A tyrosine in a loop near the amino terminus marks one end of the site examined here on an NlpC/P60 domain-containing protein. The site also takes in a largely hydrophobic strand and nearby loops bearing aspartates. The binder is a 91-residue minibinder.

Target sequence: MQASIHTIYNAGAILIMNVNQYIGMPYDREVYDCADFVMQVQQEMFGRVIALPASRPRISGGGQRHVKDLSLSYAHSTDSPVDGDLVLMRQCGKRRATHIGVYFWLDYEAWVLHCSEDTGYSTLNRVRDLPDTSIEIEGYYTWHQT

Starting binder: QKKEFSLDVGDGVSLKFFIEYNDKHVKIYFIAKVKDEDGKVVELTFYVQVPPNSRANVKFFETDKFLIIDIDVEYDKKTKEYYVKILFKLV

The predicted pose of the binder on its target:
């Protein structure tokens, strides 16, 4: 619970982020993909509701093409990402960004919390380690206020 | 104006913490309970003071299992309010 006190010291907001509970969550091609994961993290950790059009958690092909559209519909590009920002990624061999995650600045470097089909589970990876998994960052996006 | 928070960080680690504010810093008191591989619980207490518009990074149990706590404190001079972000990661 937040408390605000108007004295010489006031609590405006307290944000508590436990990323560990979001590591190891199973990917499911039909019901739980990278976008579902990102939306869950945004709602639970940041109180941010991202209302997607009724696209389907479905057999791939069509589902991944919406990842960039999601980015453009709900967020704007930034060169200076902050905790909770959207990370748009391109997997090796793909011409379009097909993957998304959540940005964190932790222990003096950048990390991405994401759930991918390739690993089958959610992971927290340092940005500098992403090339070892054949992933490139295409861009960072700050969510629009709702 | 002391608020108590409880958090299960995972992997046998749980925390309680309390936050105090004044015109010089945010002070956070931690009570950590860590369950070792034998099921034995170790309890540790410590605190961190973070000046306005500053960050702190705390690591404890730098052996087989340790917890990283990143704290970012912002102070808005216009509203005279503190904004505190605390991020926890097990290694």
């Amino acid at each position: 619970m937040q408390a605000s006190i108007h004295t010489i010291y006031n609590a405006g907001a307290i944000l508590i982020m436990n990323v560990n509970q979001y590591i190891g969550m199973p990917y499911d091609r039909e019901v739980y993909d990278c976008a579902d994961f990102v939306m869950q993290v945004q709602q639970e950790m940041f109180g941010r509701v991202i209302a997607l059009p009724a696209s389907r958690p479905r057999i791939s092909g069509g589902g991944q093409r919406h990842v960039k559209d999601l980015s453009l519909s709900y967020a704007h590009s930034t060169d200076s990402p902050v905790d909770g920002d959207l990370v748009l990624m391109r997997q090796c061999g793909k011409r379009r960004a097909t993957h998304i995650g959540v940005y964190f600045w932790l222990d003096y470097e950048a990390w991405v919390l994401h759930c991918s089909e390739d690993t089958g589970y959610s992971t927290l990876n340092r940005v500098r380690d992403l090339p070892d998994t054949s992933i490139e960052i295409e861009g960072y996006y700050t969510w629009h206020q709702t | 104006q002391k608020k108590e928070f409880s958090l299960d960080v995972g992997d046998g680690v749980s925390l309680k913490f309390f936050i105090e504010y004044n015109d010089k810093h945010v002070k956070i008191y931690f009570i950590a309970k860590v369950k070792d591989e034998d099921g034995k619980v170790v309890e540790l207490t410590f605190y961190v003071q973070v000046p306005p518009n500053s960050r702190a990074n705390v690591k404890f149990f730098e052996t087989d299992k340790f917890l990283i706590i990143d704290i970012d404190v912002e102070y808005d001079k216009k509203t005279k309010e503190y904004y505190v972000k605390i991020l926890f990661k097990l290694v």

All structures and changes in binding described here come from computation, not experiment. The starting design, which is the initial running best, has no reliably modelled position on the target.

The first step combines I19W, in the binder's second strand, with I86V, in its seventh, and is predicted to weaken binding. One side chain grows considerably and the other loses a carbon. Neither design docks convincingly, so contacts offer no explanation, and the pair is dropped.

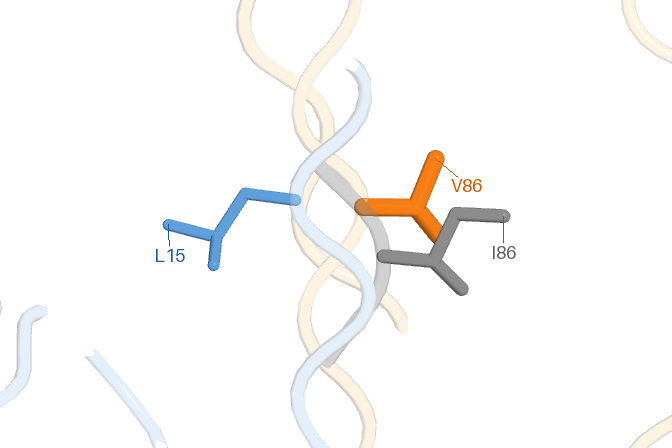
I86V is shown near target Leu15, with the old side chain in gray, the new one in orange and the target in blue. Each close-up shows one of several predicted models, with close polar atoms joined by dashes; the text follows the consensus of the predictions, so the two can differ.

R55M, in the fifth strand, is expected to hurt. It replaces a positive, hydrogen-bonding side chain with a neutral one. The binder's placement remains uncertain, so the loss cannot be traced to a particular interaction, and Arg55 stays.

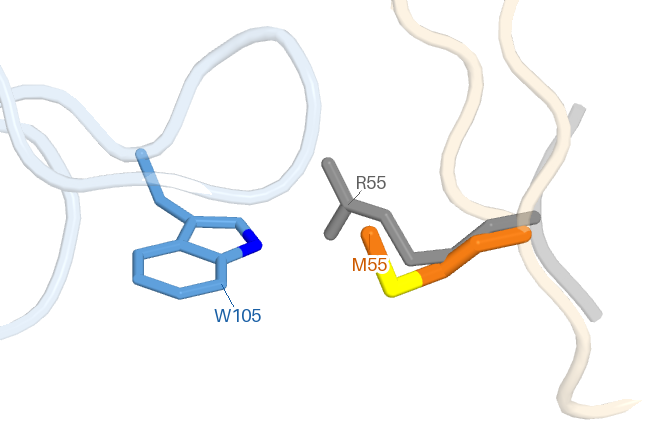
R55M is shown beside target Trp105.

With Y83I and I86T, the modelled interface deteriorates. The seventh strand loses an aromatic ring and gains a hydroxyl at a formerly hydrophobic position. There is still no dependable pose to interpret, and the starting design remains the running best.

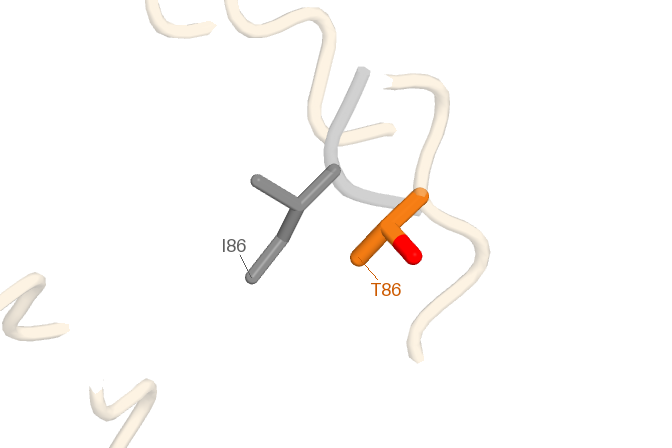
I86T is shown with the old binder laid onto the new pose and no target residue close enough to draw.

Y75F, in the sixth strand, is predicted to strengthen binding. A credible complex now appears, in which binder Phe75 rests against target Tyr9, the loop tyrosine. Removing the hydroxyl may let the ring settle there without having to accommodate a polar group, although no earlier pose is available for comparison. The substitution is carried forward.

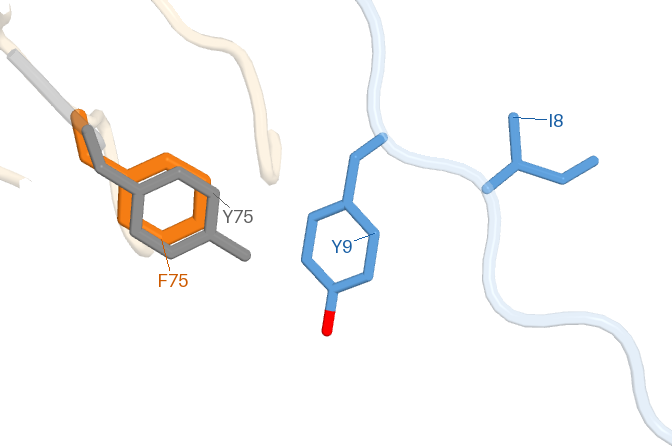
Y75F is shown with target Ile8 and Tyr9.

K89A, in the seventh strand, is expected to help. The lysine lies against target Val19, Leu106 and Leu124, whereas alanine only grazes these residues and Asn20. The gain plausibly comes from taking a charge out of a hydrophobic patch.

Elsewhere, binder Arg55 gains a salt bridge to target Asp83, and binder Lys59 meets target Asp107. A backbone hydrogen bond to target Asn20 forms at binder Val9 as one from Leu90 disappears, and binder Asp70 loses its bond to the backbone of target Asp107. Ala89 joins the running best.

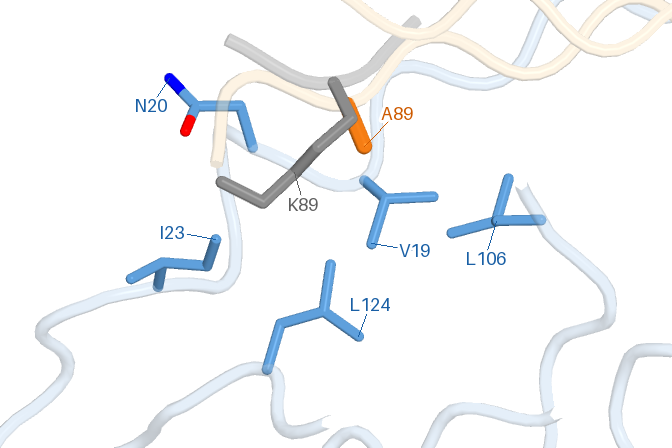
K89A is shown among target Val19, Asn20, Ile23, Leu106 and Leu124.

K80G leaves predicted binding essentially unchanged. Lysine, in the seventh strand, leans on target Tyr9, while glycine makes only glancing contact with target Ile8, Tyr9 and Asn10. The lysine's packing therefore seems to contribute little, but with no gain the substitution is not adopted.

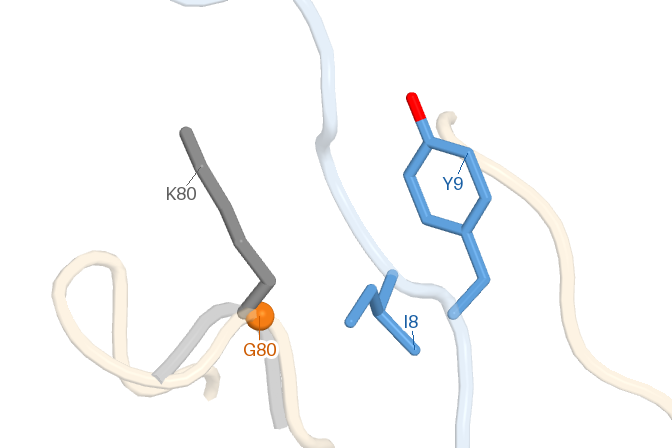
K80G is shown next to target Ile8 and Tyr9.

F17M, in the second strand, is likewise expected to make little difference. Methionine covers target Ile16 as phenylalanine does, suggesting that either hydrophobic side chain serves. Contacts from binder Leu7 to target Asn18 and from binder Arg55 to target Trp105 lapse without evident cost. Phe17 is retained.

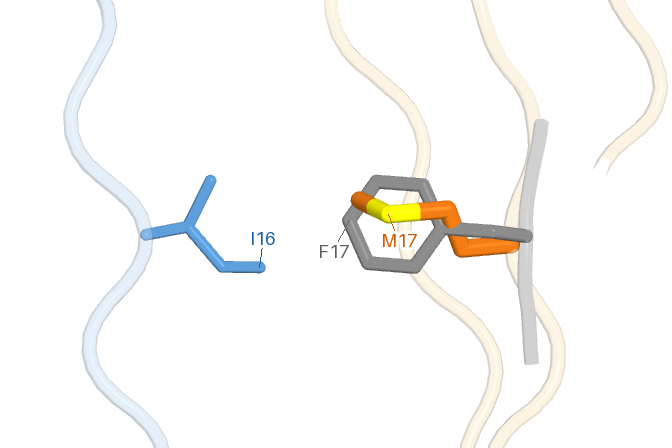
F17M is shown against target Ile16.

Together, R55E and E81P are predicted to weaken binding sharply. In the running best, Arg55 pairs with target Asp83, lies against Trp105 and hydrogen-bonds to that residue's backbone, while binder Glu81 touches target Gly12. The variant has no reliable pose. Glutamate could repel the aspartate, and proline could distort the seventh strand, but their effects cannot be separated. Both are discarded.

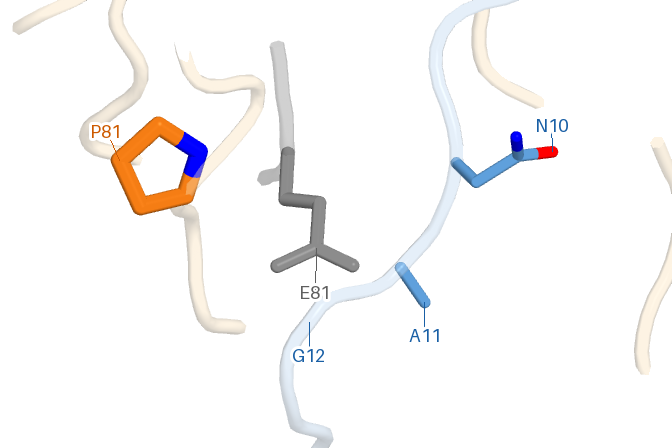
E81P is shown near target Asn10, Ala11 and Gly12, with the variant laid onto the earlier design's pose.

The step pairing D23E with Y83L is expected to hurt. Asp23, in a binder loop, touches target Tyr9, but the longer glutamate finds no lasting partner. Binder Tyr83 covers target Gly12 and Ala13, whereas leucine reaches only Ala13. Binder Arg55 also loses its salt bridge, although Asp70 regains its bond to the backbone of target Asp107. Either substitution could be responsible, and neither is kept.

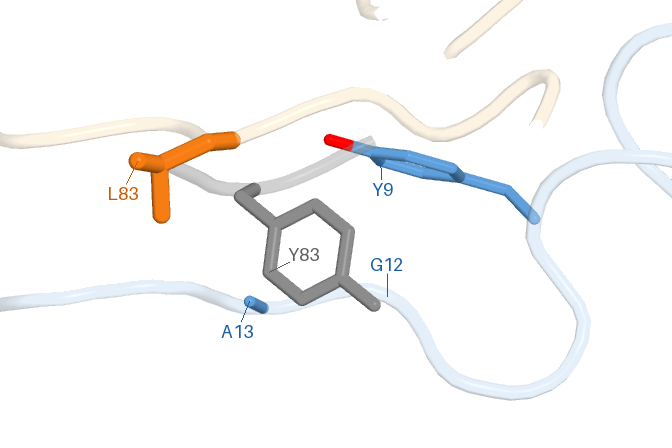
Y83L is shown with target Tyr9, Gly12 and Ala13.

When N57I and K59H enter the fifth strand, the modelled interface deteriorates severely. Asn57 normally sits against target Asp107 and Tyr108, and Lys59 forms a salt bridge with that aspartate. The variant cannot be placed with confidence. A hydrophobic isoleucine and a shorter, mostly neutral histidine may both suit this acidic loop poorly, and the running best stands.

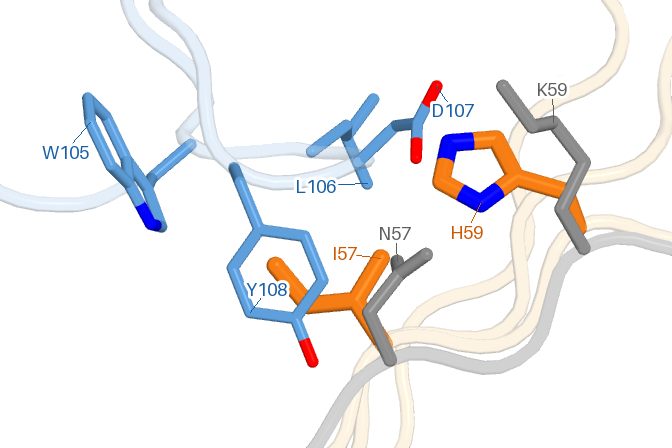
N57I and K59H are shown by target Trp105, Leu106, Asp107 and Tyr108, with the variant laid onto the earlier design's pose.

Y83L on its own is predicted to weaken binding. Leucine again keeps the contact with target Ala13 and loses the one with Gly12, this time with no changes elsewhere. A broad, flat ring probably covers these small residues better than a branched side chain can. Binder Tyr83 stays.

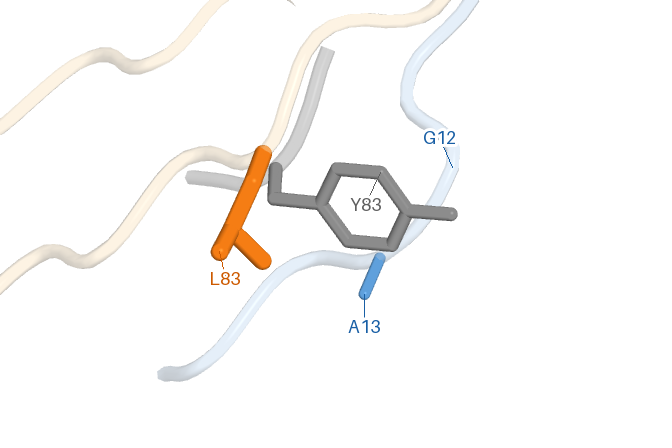
Y83L is shown over target Gly12 and Ala13.

V84P with F88Y is expected to hurt badly. Both positions belong to the seventh strand, which pairs with the target as in a β-sheet. Binder Val84 makes backbone hydrogen bonds with target Ala13 and Leu15, and Phe88 makes them with target Met17 and Val19 while resting on Ile16.

No credible pose survives, and the pair is rejected. Proline lacks the amide hydrogen needed for such pairing, which makes it a likely cause, though the added tyrosine hydroxyl may also be unwelcome.

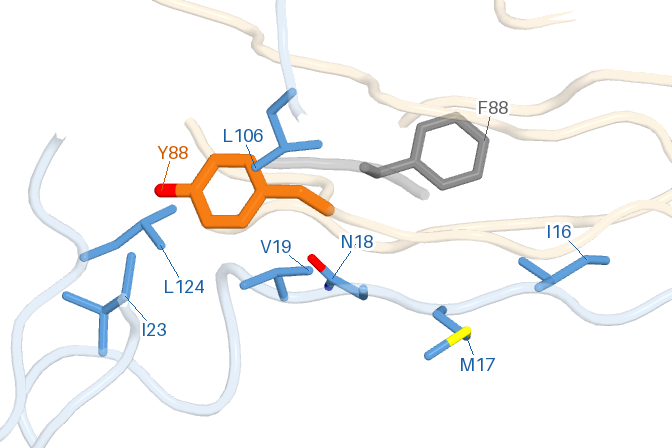
F88Y is shown near target Ile16, Met17, Asn18 and Val19, with the variant laid onto the earlier design's pose.

With Y21F and N57D, the modelled interface improves. In the second strand, Phe21 keeps the tyrosine's contact with target Ala11 and adds one with Tyr9. Asp57 stays against target Asp107 and gains a hydrogen bond to its backbone, but no longer touches Tyr108. These gains may outweigh a new approach of like charges between binder Asp70 and target Asp83. Both substitutions are carried forward, with the credit undivided.

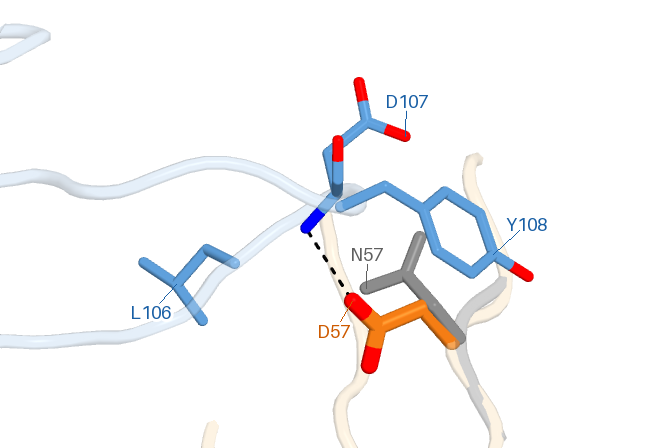
N57D is shown beside target Leu106, Asp107 and Tyr108.

Y83L, applied to this new running best, is predicted to weaken binding greatly. Leucine touches target Ala13 and Leu15 but again leaves Gly12, and binder Asp23, Phe75 and Lys80 all lose contact with target Tyr9. New contacts from binder Phe21 to target Ile14 and from the backbone of binder Tyr82 to target Ala13 do not compensate. The ring at position 83 appears to help seat this whole end of the interface, and it is retained.

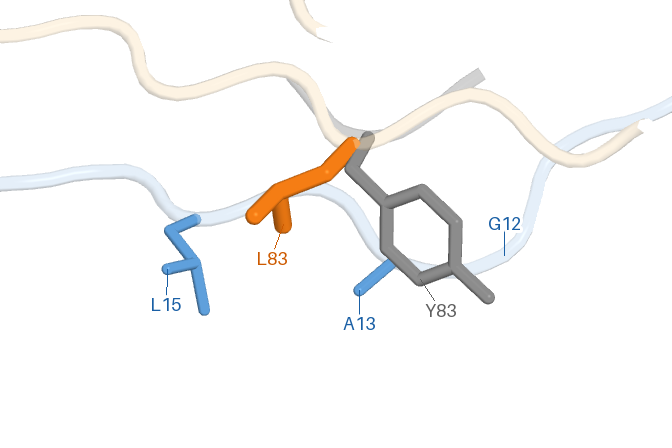
Y83L is shown with target Gly12, Ala13 and Leu15.

For I86Y combined with L90H, the modelled interface deteriorates markedly. Binder Ile86 lies midway along the paired strand, its backbone bonded to target Leu15 and Met17, and Leu90 rests on target Asn20. The variant lacks a trustworthy pose and is dropped. Tyrosine may be too bulky here, but histidine's share of the loss is unknown.

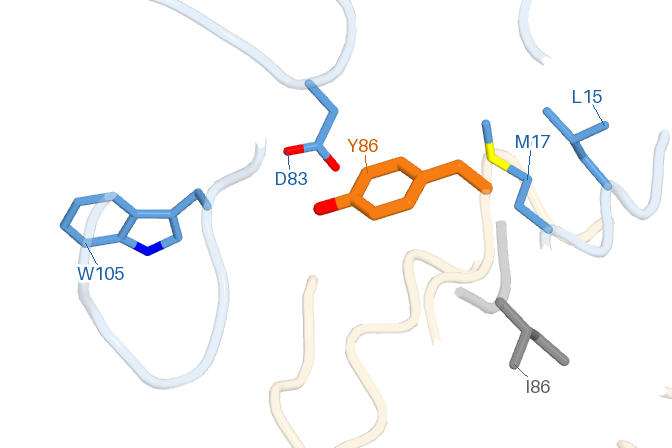
I86Y is shown among target Leu15, Met17, Asp83 and Trp105, with the variant laid onto the earlier design's pose.

The substitutions V9Q and Y82Q are expected to hurt considerably. Binder Val9, in the first strand, bonds through its backbone to target Asn20. Binder Tyr82 lies against target Tyr9 and pairs with the backbone of Asn10 and Gly12. The variant no longer docks convincingly. Glutamine can make the same backbone bonds, so lost side-chain packing at either position is a plausible cause. Neither is adopted.

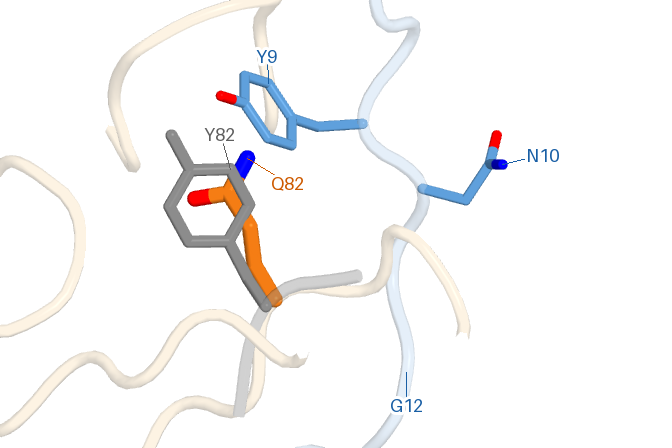
Y82Q is shown with target Tyr9, Asn10 and Gly12.

R55Y is predicted to weaken binding. Tyrosine merely brushes target Trp105, giving up the arginine's packing, its hydrogen bond to the Trp105 backbone and its salt bridge to target Asp83. Binder Asp57 also comes close to the like charge of target Asp107. Together with the methionine result, this suggests that position 55 needs a positive charge as well as length. Arg55 remains.

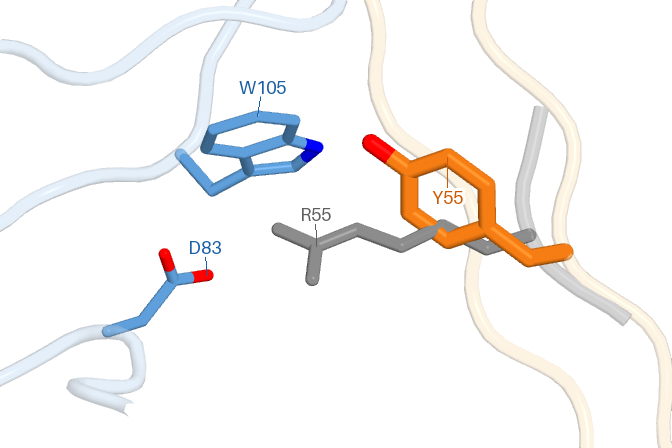
R55Y is shown with target Asp83 and Trp105.

K2I together with I68L is expected to help. Position 2, in the first strand, has no persistent target contact with either side chain. In the sixth strand, Leu68 keeps the isoleucine's contacts with target Leu106 and Asp107 and also reaches Trp111. Binder Asp57 gains backbone-mediated hydrogen bonds with target Tyr108, while Arg55 loses its bond to the backbone of target Trp105. Leucine's added reach is the more direct explanation, though it is not tested alone. Both substitutions enter the running best.

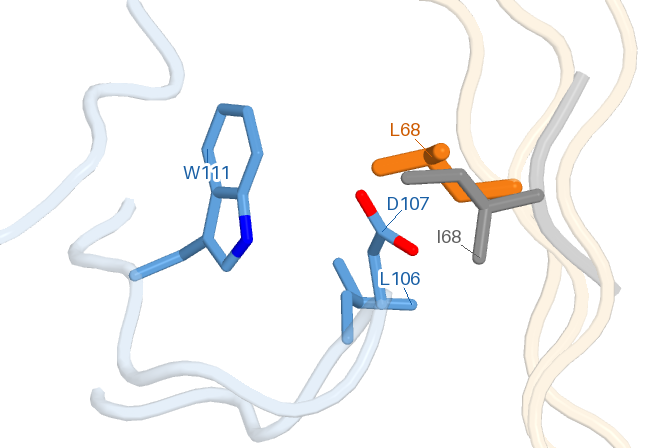
I68L is shown against target Leu106, Asp107 and Trp111.

With D23R and D57N, the modelled interface holds about level. Arginine touches target Tyr9 as aspartate does, despite the reversed charge. Asn57 stays against target Asp107 and Tyr108 but loses the hydrogen bonds to Tyr108. Either these details matter little or the two effects cancel, and the pair is not kept.

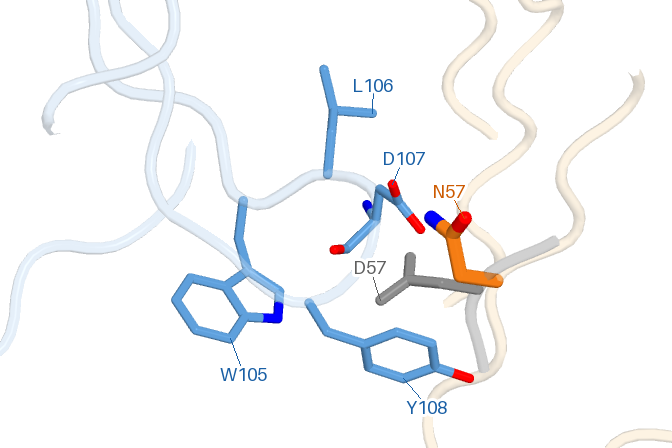
D57N is shown near target Trp105, Leu106, Asp107 and Tyr108.

The best design overall carries K2I, Y21F, N57D, I68L, Y75F and K89A. It is predicted to bind far better than the starting design, and its interface is modelled with confidence.

Best design: QIKEFSLDVGDGVSLKFFIEFNDKHVKIYFIAKVKDEDGKVVELTFYVQVPPNSRADVKFFETDKFLLIDIDVEFDKKTKEYYVKILFALV

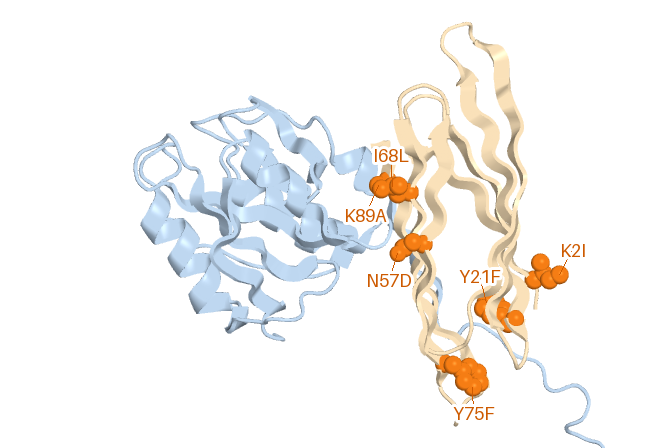
The whole complex is shown with the target in pale blue, the binder in pale orange and the side chains that differ from the start as orange spheres.

Against this target, the predictions favor a binder strand that pairs along the backbone from target Asn10 to Val19, here through binder Tyr82, Val84, Ile86 and Phe88. At one end they favor aromatic rings: binder Phe21, Phe75 and Tyr82 around target Tyr9, and binder Tyr83 over target Gly12 and Ala13. Hydrophobic side chains cover target Ile14 and Ile16, with phenylalanine or methionine serving at binder position 17. At the other end, binder Leu68, Leu87 and Val91 meet the patch formed by target Val19, Leu106, Trp111 and Leu124, where a small, uncharged residue is preferred at binder position 89.

For the acidic loops, the predictions favor binder Arg55 facing target Asp83, and probably Lys59 facing target Asp107, with a small polar residue at position 57. They argue against leucine at binder position 83, lysine at 89 and loss of the positive charge at 55. Proline in the pairing strand and a bulky ring at position 86 also look best avoided, although that evidence comes only from combined substitutions.